# Nanobody design against a Micromonospora chaperone

The target is T3SS (YopN, CesT) and YbjN peptide-binding chaperone 1 from Micromonospora, possibly a single domain of it.

Target sequence: MNRTDGKAIAALFEQIGWTCEVVDEHTVVTGYRCPVPGYHYPLLIEVKATPHWVYLRALLQREVSFAARGPVLRLISELNVHSRQAKFLLVQGCVVIQAEVPAVQWHPGVFQDMLQTVCRLGTYSGVEISVLATDLTVGVLFEAVQRRAEEADAHTLLGQPEQELDFDISVNRIQDWSQPSEGDA

Starting nanobody, numbered sequentially along the chain: QVKLEESGGGLVQAGGSLRLSCAASERLFGDYGMAWFRQAPGAEREFVAVIRWSDGSTYYADSVKGRFTISRDNAKVTVYLQMNNLKREDTAVYFCAVGGKFGSYTQPEQYDYWGQGTQVTVSS

Computed backbone of the complex, before any changes:
């Protein structure tokens, strides 16, 4: 069995007592409820293998308001200074925590380290990022940063159109995973 | 809120059997996991078994594998734990829990609803 096919990845989750779903030959989805005081912050997690890389991605925040994107970028840049193995990304208006490793280095130990790191980062920062994503007060700072970038030849700073990272995949289609629905009498 | 009620606990001799039940106060919808945990005096809660509601998949702690069987009643939101060949180390308060379809099923913090627990005591 190839170490990076969907069934092999799902077996790694089973070995650590973790429920998941194989969604295609190279993709497994799962989730983690980050335990924070008085709440569980849900992360939707995807493990996706390509010929050269295995990616572990957690969707932390689905939409960041336009006004909050600058402040969120500043926050995740600061968080990234101190994180290891994984990083925060703002991609297509979503905040994602991503770790990756060369496919030839993929093994159970690396899988567990990547998963633990992503879950720890989500637990540490998920609520703060979610609150910031909707806080209109911080939107004023974002507008100031955007104006400064535009004055400094923003064409160079903005670079190419959206990255080729196709995040609108199976993970974005999964609904109601984190808690069972309460029934109607 | 969903309430879980365990029953079937009691005193049993080593090598004996016991069957625990856990019923939800109302119907649950969607895919979810129902689990048993246990807690001995002075210890942390320990995972015992879980069943995924939609497809009936089951998972067990190594310490109970082959001796305990988790099952469900498809007509009700009720889960059972059949405990065979009981040992003194199985003595604990057994708790029923419900959580979502994904995530670490061995970690108590991944479960949203909990029962009050039922005492199981295994004597020599």
């Amino acid at each position: 069995m190839n170490r990076t096919d969907g069934k092999a990845i799902a077996a790694l989750f089973e070995q650590i007592g973790w429920t998941c779903e194989v969604v295609d030959e190279h993709t497994v989805v799962t989730g983690y409820r980050c335990p924070v005081p008085g709440y569980h912050y849900p992360l939707l997690i995807e493990v996706k293998a390509t010929p050269h890389w295995v990616y572990l991605r957690a969707l932390l925040q689905r939409e960041v308001s336009f006004a909050a994107r600058g402040p969120v970028l500043r926050l995740i840049s600061e968080l990234n200074v101190h994180s290891r193995q994984a990083k925060f990304l703002l991609v297509q208006g979503c905040v994602v925590i991503q770790a990756e490793v060369p496919a030839v280095q993929w093994h159970p130990g690396v899988f567990q380290d990547m998963l633990q790191t992503v879950c720890r980062l989500g637990t540490y920062s998920g609520v703060e990022i979610s609150v910031l994503a909707t806080d209109l007060t911080v939107g004023v700072l974002f507008e100031a940063v955007q104006r400064r970038a535009e004055e400094a030849d923003a064409h160079t700073l903005l670079g190419q159109p959206e990255q080729e990272l196709d995040f609108d995949i199976s993970v974005n289609r999964i609904q109601d995973w984190s808690q069972p629905s309460e029934g109607d009498a | 809120q969903v309430k879980l009620e365990e029953s079937g606990g009691g005193l049993v001799q080593a090598g004996g059997s016991l069957r625990l039940s856990c019923a939800a106060s109302e119907r649950l919808f969607g895919d979810y996991g129902m689990a048993w945990f246990r807690q001995a005096p002075g210890a942390e809660r320990e995972f015992v078994a879980v069943i995924r509601w939609s497809d009936g998949s089951t998972y067990y702690a190594d310490s109970v594998k082959g001796r305990f069987t988790i099952s469900r009643d498809n007509a009700k939101v009720t889960v059972y734990l059949q405990m065979n060949n009981l040992k003194r180390e199985d003595t604990a308060v057994y708790f029923c829990a419900v959580g979502g379809k994904f995530g670490s099923y061995t970690q108590p913090e991944q479960y949203d609803y909990w029962g009050q627990g039922t005492q199981v005591t295994v004597s020599s």

All structures and outcomes here are computed, and none has been confirmed by experiment.

## Trial 1

Q: In the binder's CDR3, Asp112 forms a salt bridge with target Arg33 and rests against Gln179. What does D112L do?

A: It is expected to reduce affinity sharply, so the starting design remains the baseline. The variant has no reliable modelled pose. Leucine cannot pair with arginine's positive charge, which probably removes an anchor.

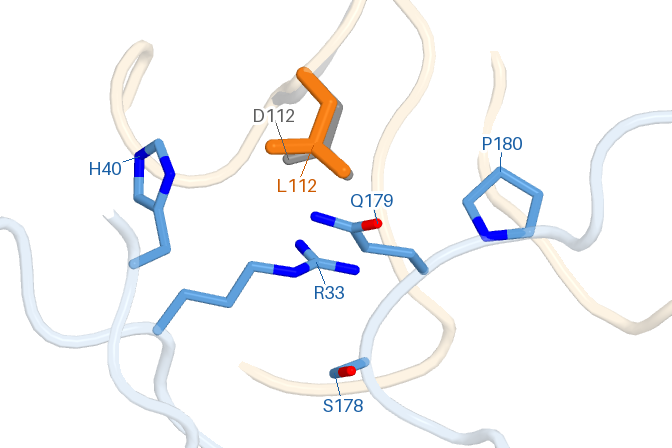
D112L laid onto the earlier pose near target Arg33 and Gln179, with the old side chain gray, the new one orange and target residues blue. Here and below, any dashes link polar atoms that lie close in one sampled model; the description keeps to bonds found in a majority of the models.

## Trial 2

Q: Binder Ser104, in CDR3, lies against target Trp18. How does S104P fare?

A: This replacement is expected to enhance affinity and joins the baseline. Proline touches both Trp18 and Tyr32 of the target, although binder Lys101 loses a backbone hydrogen bond with target Trp177. The nonpolar ring probably suits these aromatic neighbours and may stiffen the loop.

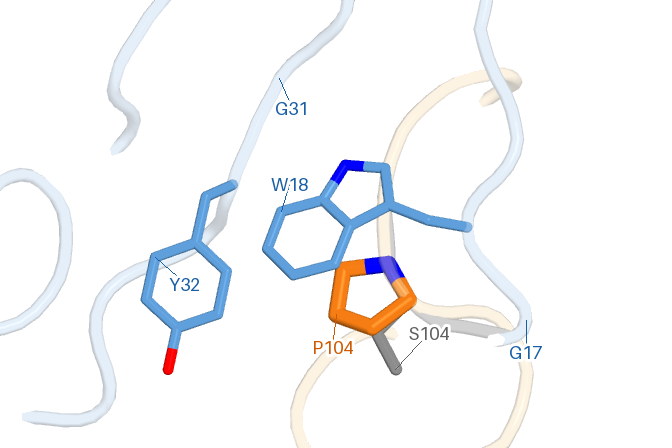
S104P beside target Trp18 and Tyr32.

## Trial 3

Q: In CDR3, Tyr105 contacts target Gly17 and Trp18, with a backbone hydrogen bond to Gly17. Binder Gln110 lies against target Tyr32 and Arg33 and hydrogen-bonds to the Arg33 backbone. What follows from Y105N with Q110W?

A: A large reduction in affinity is expected, and the baseline stands. Asn105 keeps the backbone bond and adds a hydrogen bond to target Thr19, but gives up the packing. Trp110 keeps its packing and bonds to Arg33 through its own backbone, yet glutamine's side-chain bond is gone. Either loss could be responsible.

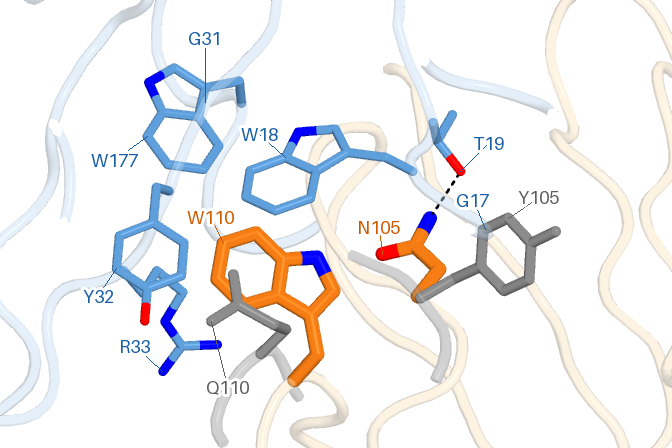
Y105N and Q110W with target Gly17, Trp18, Thr19, Tyr32 and Arg33.

## Trial 4

Q: Phe29, in CDR1, shares a backbone hydrogen bond with target Ser181. Phe102, in CDR3, nestles among target Cys20, Glu21, Val29, Thr30, Gly31 and Trp177. What happens with F29S and F102W?

A: The pair is expected to enhance affinity, and both are carried forward. Binder Ser29 makes no steady contact in this model. Trp102 loses touch with Gly31 and Trp177 here but reaches target Leu44. The larger ring may fill this partly hydrophobic site better, though neither replacement is tested alone.

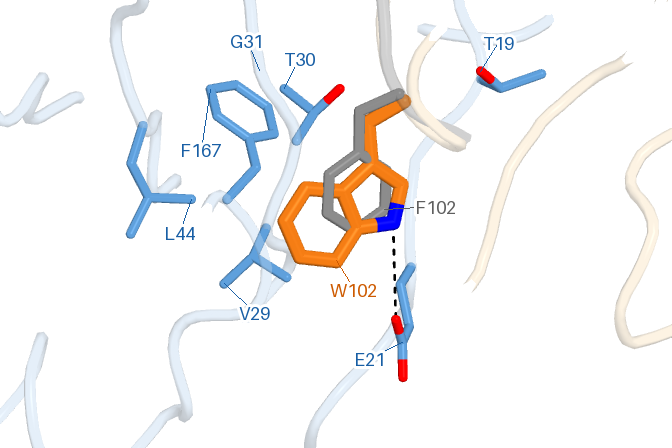
F102W among target Glu21, Val29, Thr30 and Leu44.

## Trial 5

Q: Gly33, in CDR1, has no steady target contact. Binder Tyr105 lies along target Gly17, Trp18 and Thr19, backbone-bonded to Gly17. What is the effect of G33T with Y105K?

A: Enhanced affinity is expected, and this variant becomes the baseline. Thr33 grazes Thr19, while Lys105 keeps the Gly17 bond and the Thr19 contact. In CDR2, Tyr59 leaves Thr19, settles against target Ile16 and Gly17, and hydrogen-bonds to the Gln15 backbone. That rearrangement may explain the gain, and position 105 appears not to need a ring.

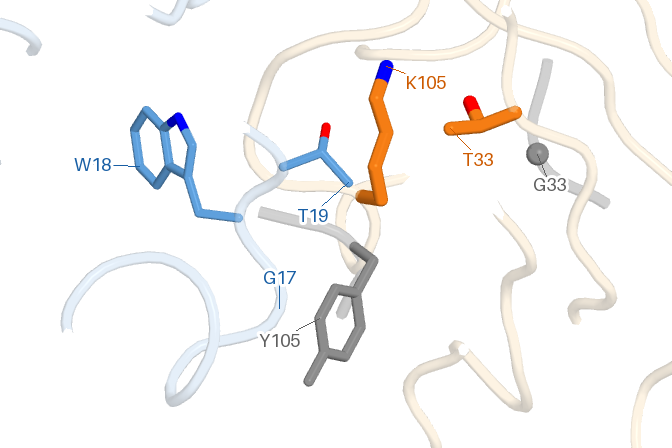
G33T and Y105K near target Gly17, Trp18 and Thr19.

## Trial 6

Q: The binder's own Tyr32, in CDR1, only brushes target Pro180. What does Y32L bring?

A: Affinity is expected to fall steeply, so tyrosine stays. Leu32 has no steady target contact, binder Asp112 loses its contact with Pro180, and binder Gln1 loses a hydrogen bond to target Glu182. The tyrosine's slight contact hardly explains so large an effect; its ring may support the surrounding loops.

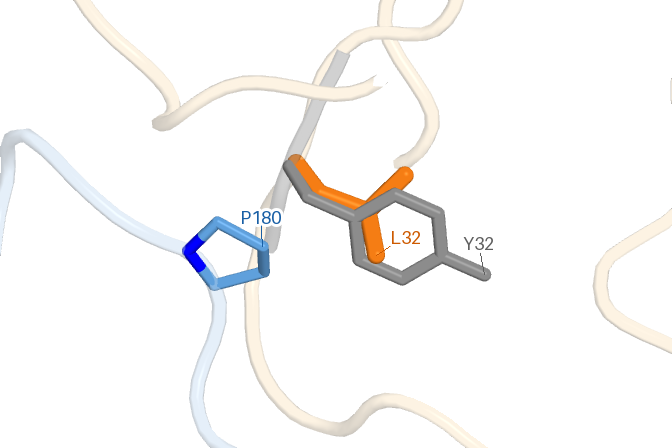
Y32L near target Pro180.

## Trial 7

Q: Binder Gln110 rests on target Tyr32 and Arg33, its side chain hydrogen-bonded to the Arg33 backbone. How does Q110L compare with the baseline?

A: It is expected to reduce affinity greatly and is dropped. Leu110 has only a bond from its backbone to Arg33, and binder Gln1, Arg27 and Tyr59 lose hydrogen bonds elsewhere. Leucine, like tryptophan in trial 3, lacks glutamine's amide, suggesting that this group's bond to the target strand matters.

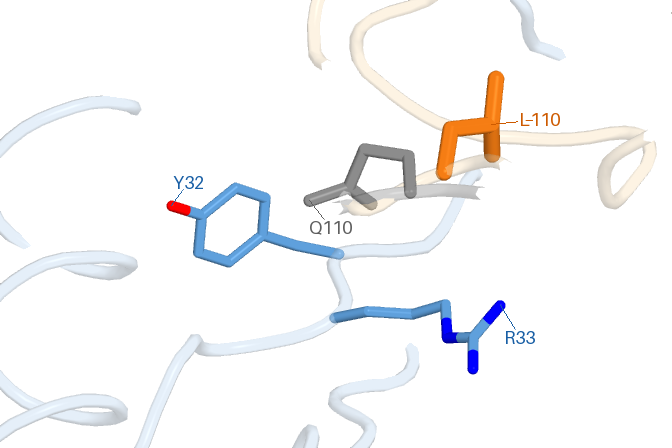
Q110L beside target Tyr32 and Arg33.

## Trial 8

Q: In CDR3, Gly100 skims the target's tail from Trp177 to Pro180, and Tyr113 sits against Pro180. What comes of G100L with Y113T?

A: Much weaker binding is predicted, and neither is kept. Leu100 presses on target Arg33, Trp177 and Ser178, while Thr113 has no steady contact. Binder Gln1, Arg27 and Ser29 lose hydrogen bonds to the tail, the last of these a Ser181 bond present in the baseline model. Leucine may crowd the tail, or Pro180 may need its aromatic partner.

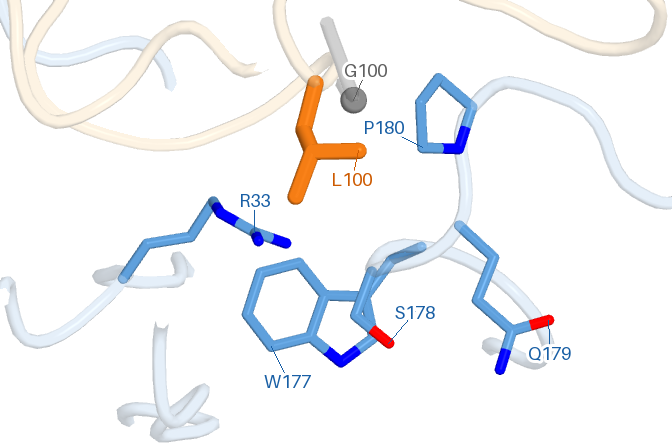
G100L with target Arg33, Trp177, Ser178, Gln179 and Pro180.

## Trial 9

Q: Arg27, in CDR1, shares a backbone hydrogen bond with target Gly183. What effect does R27S have?

A: Affinity is expected to stay about the same, and the baseline keeps arginine. Ser27 makes no steady target contact, so this bond near the tip of the tail appears dispensable.

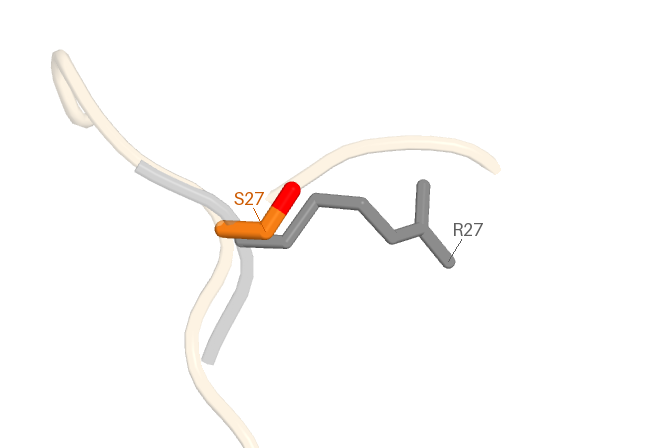
R27S, with no target residue close enough to be drawn.

## Trial 10

Q: Leu28, in CDR1, lightly touches target Ser181, Glu182 and Gly183. Binder Tyr59 rests on target Ile16 and Gly17 and hydrogen-bonds to the Gln15 backbone. What do L28Y and Y59W do together?

A: They are expected to reduce affinity substantially, leaving the baseline in place. Tyr28 has no steady contact, and Trp59 only grazes target Thr19. The pose shifts and tail contacts are lost, although binder Lys101 gains a salt bridge with target Glu21. Tryptophan lacks the hydroxyl that reaches Gln15, a plausible cause, but Tyr28 may contribute.

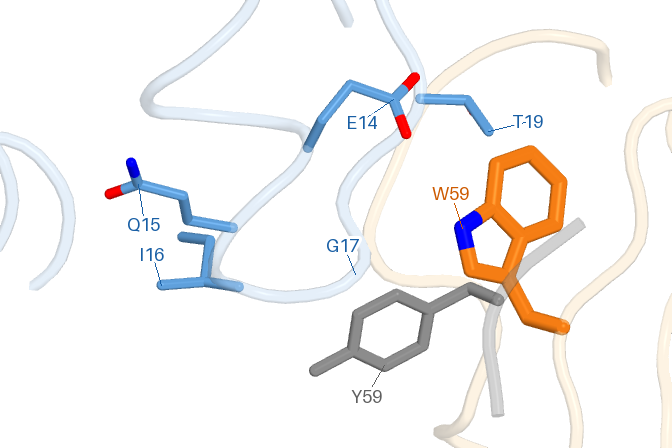
Y59W near target Gln15, Ile16, Gly17 and Thr19.

## Trial 11

Q: Binder Leu28 skirts the target's tail. Binder Asp112 pairs with target Arg33, hydrogen-bonds to Gln179 and touches Pro180. What results from L28I with D112R?

A: Reduced affinity is expected, so both are set aside. Ile28 reaches Pro180. Arg112 keeps the Gln179 bond but loses the Pro180 contact and the salt bridge, placing a positive charge near Arg33. A new salt bridge between binder Lys101 and target Glu21 apparently does not compensate. Together with trial 1, this points to a preference for negative charge at 112.

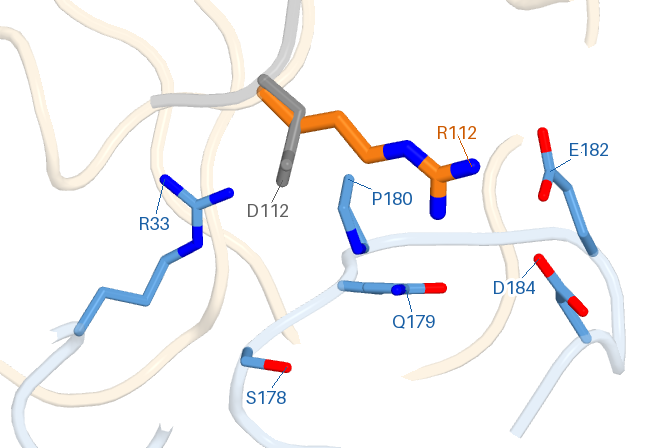
D112R near target Arg33, Gln179 and Pro180.

## Trial 12

Q: Binder Ser29 is backbone-bonded to target Ser181 and touches Gly183. Thr106, in CDR3, just reaches target Ile16 and Gly17. How do S29N and T106Y fare?

A: The expected result is a steep drop in affinity, and the baseline holds. Asn29 preserves serine's contacts. Tyr106 lies against Gly17, while binder Tyr59 loses its hold on target Gln15 and Ile16. The added ring may displace Tyr59, although the paired replacements leave this uncertain.

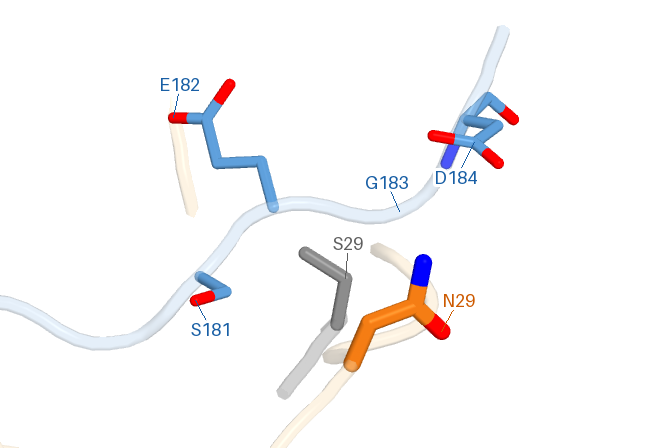
S29N beside target Ser181, Glu182 and Gly183.

## Trial 13

Q: Binder Leu28 makes only glancing contact with target Ser181, Glu182 and Gly183. What happens with L28F alone?

A: Little change in affinity is expected, and leucine is retained. Phe28 lies against target Pro180, Ser181 and Glu182, while binder Gln1 loses its Glu182 bond. Extra packing on this mostly polar, probably flexible stretch seems to offer little.

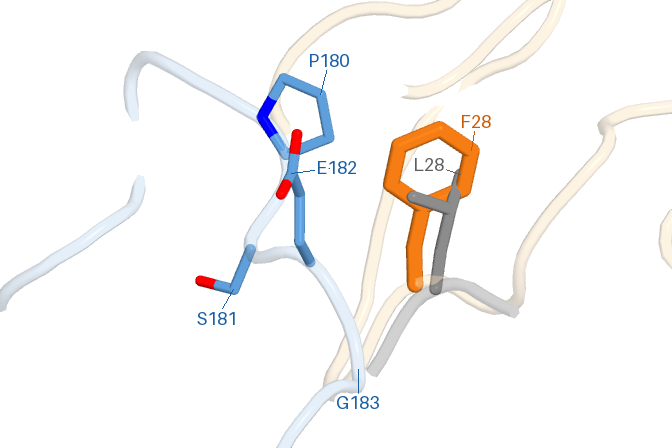
L28F alongside target Pro180, Ser181 and Glu182.

## Trial 14

Q: In CDR3, Lys101 rests on target Trp177, and its backbone hydrogen-bonds to Trp177 and Thr19. Binder Lys105 touches Thr19 and is backbone-bonded to target Gly17. What follows from K101L with K105L?

A: Affinity is expected to drop greatly, so both lysines stay. The pose shifts, both leucines contact only Thr19, Leu101 just faintly, and the backbone bonds at both positions disappear. Branched side chains may fit poorly here, or positive charge may help near acidic target residues such as Glu21 and Asp176.

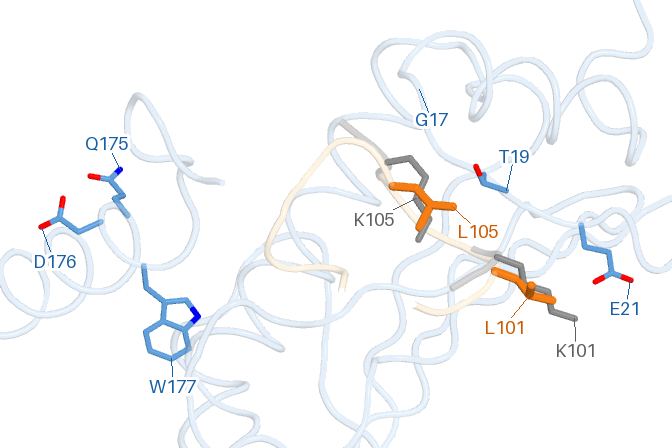
K101L and K105L with target Gly17, Thr19, Glu21, Asp176 and Trp177.

## Trial 15

Q: Binder Gly100 lies lightly along target Trp177 to Pro180, and Lys101 links target Thr19 and Trp177 through its backbone. What do G100Q and K101Y bring?

A: This pair is expected to reduce affinity severely and is not kept. Gln100 contacts Trp177, while Tyr101 touches Thr19 and hydrogen-bonds to the backbone of target Cys20. The pose shifts, and the backbone bonds at 101 vanish along with several tail contacts. As in trial 8, a side chain at 100 may crowd the tail, but losing the lysine could matter as much.

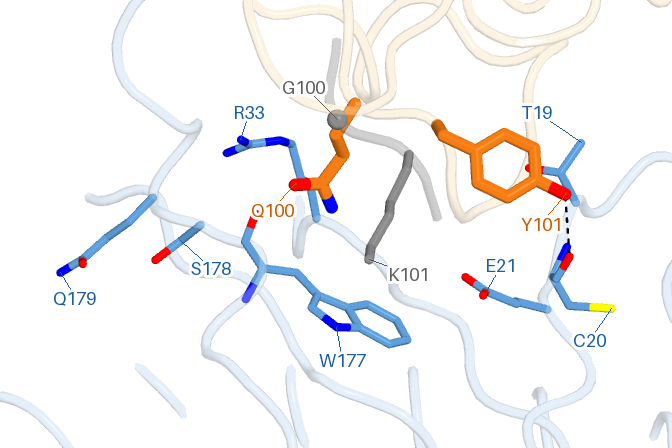
G100Q and K101Y near target Thr19, Cys20 and Trp177.

## Trial 16

Q: In CDR3, Gly103 hydrogen-bonds through its backbone to target Thr19, and Tyr111 brushes target Arg33. What is the effect of G103S with Y111D?

A: A large loss of affinity is expected, and the baseline is unchanged. No dependable pose emerges, so the new contacts are unknown. Even serine may be too large where the backbone approaches the target so closely, or losing the ring at 111 may unsettle the loop.

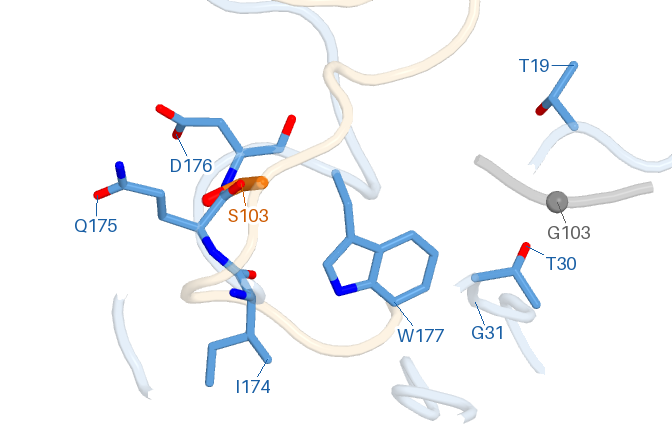
G103S laid onto the earlier pose near target Thr19, Thr30, Gly31 and Trp177.

## The best design

The best design is the baseline from trial 5, carrying F29S, G33T, F102W, S104P and Y105K. It is expected to bind far more strongly than the starting nanobody, and its interface is modelled with confidence.

Final sequence: QVKLEESGGGLVQAGGSLRLSCAASERLSGDYTMAWFRQAPGAEREFVAVIRWSDGSTYYADSVKGRFTISRDNAKVTVYLQMNNLKREDTAVYFCAVGGKWGPKTQPEQYDYWGQGTQVTVSS

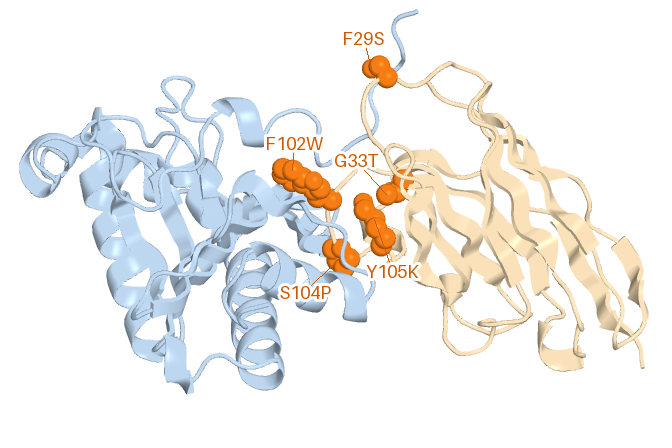
The whole final complex, with the target pale blue, the binder pale orange and side chains that differ from the start as orange spheres.

## What this target wants from a binder

The predictions favor a CDR3 whose backbone bonds to target Gly17, Thr19 and Trp177. Within it, they favor a large aromatic at 102, reaching target Val29 and Leu44, and proline at 104, against target Trp18 and Tyr32. Around target Arg33, they favor a negative charge at 112 and glutamine's amide at 110. Outside CDR3, the binder's Tyr32 appears important despite its slight contact.

On evidence from paired replacements only, the predictions also favor glycine at binder positions 100 and 103, lysine at 101 and 105, threonine at 33 and 106, and tyrosine at 59, 111 and 113. Tyr59 holds the target around Gln15, and Tyr113 supports target Pro180.

They argue against leucine in place of the polar anchors, reversed charge at 112, and bulk where the loop runs close to the target. Contacts from binder positions 27 and 28 to the tip of the tail appear to matter little for predicted affinity.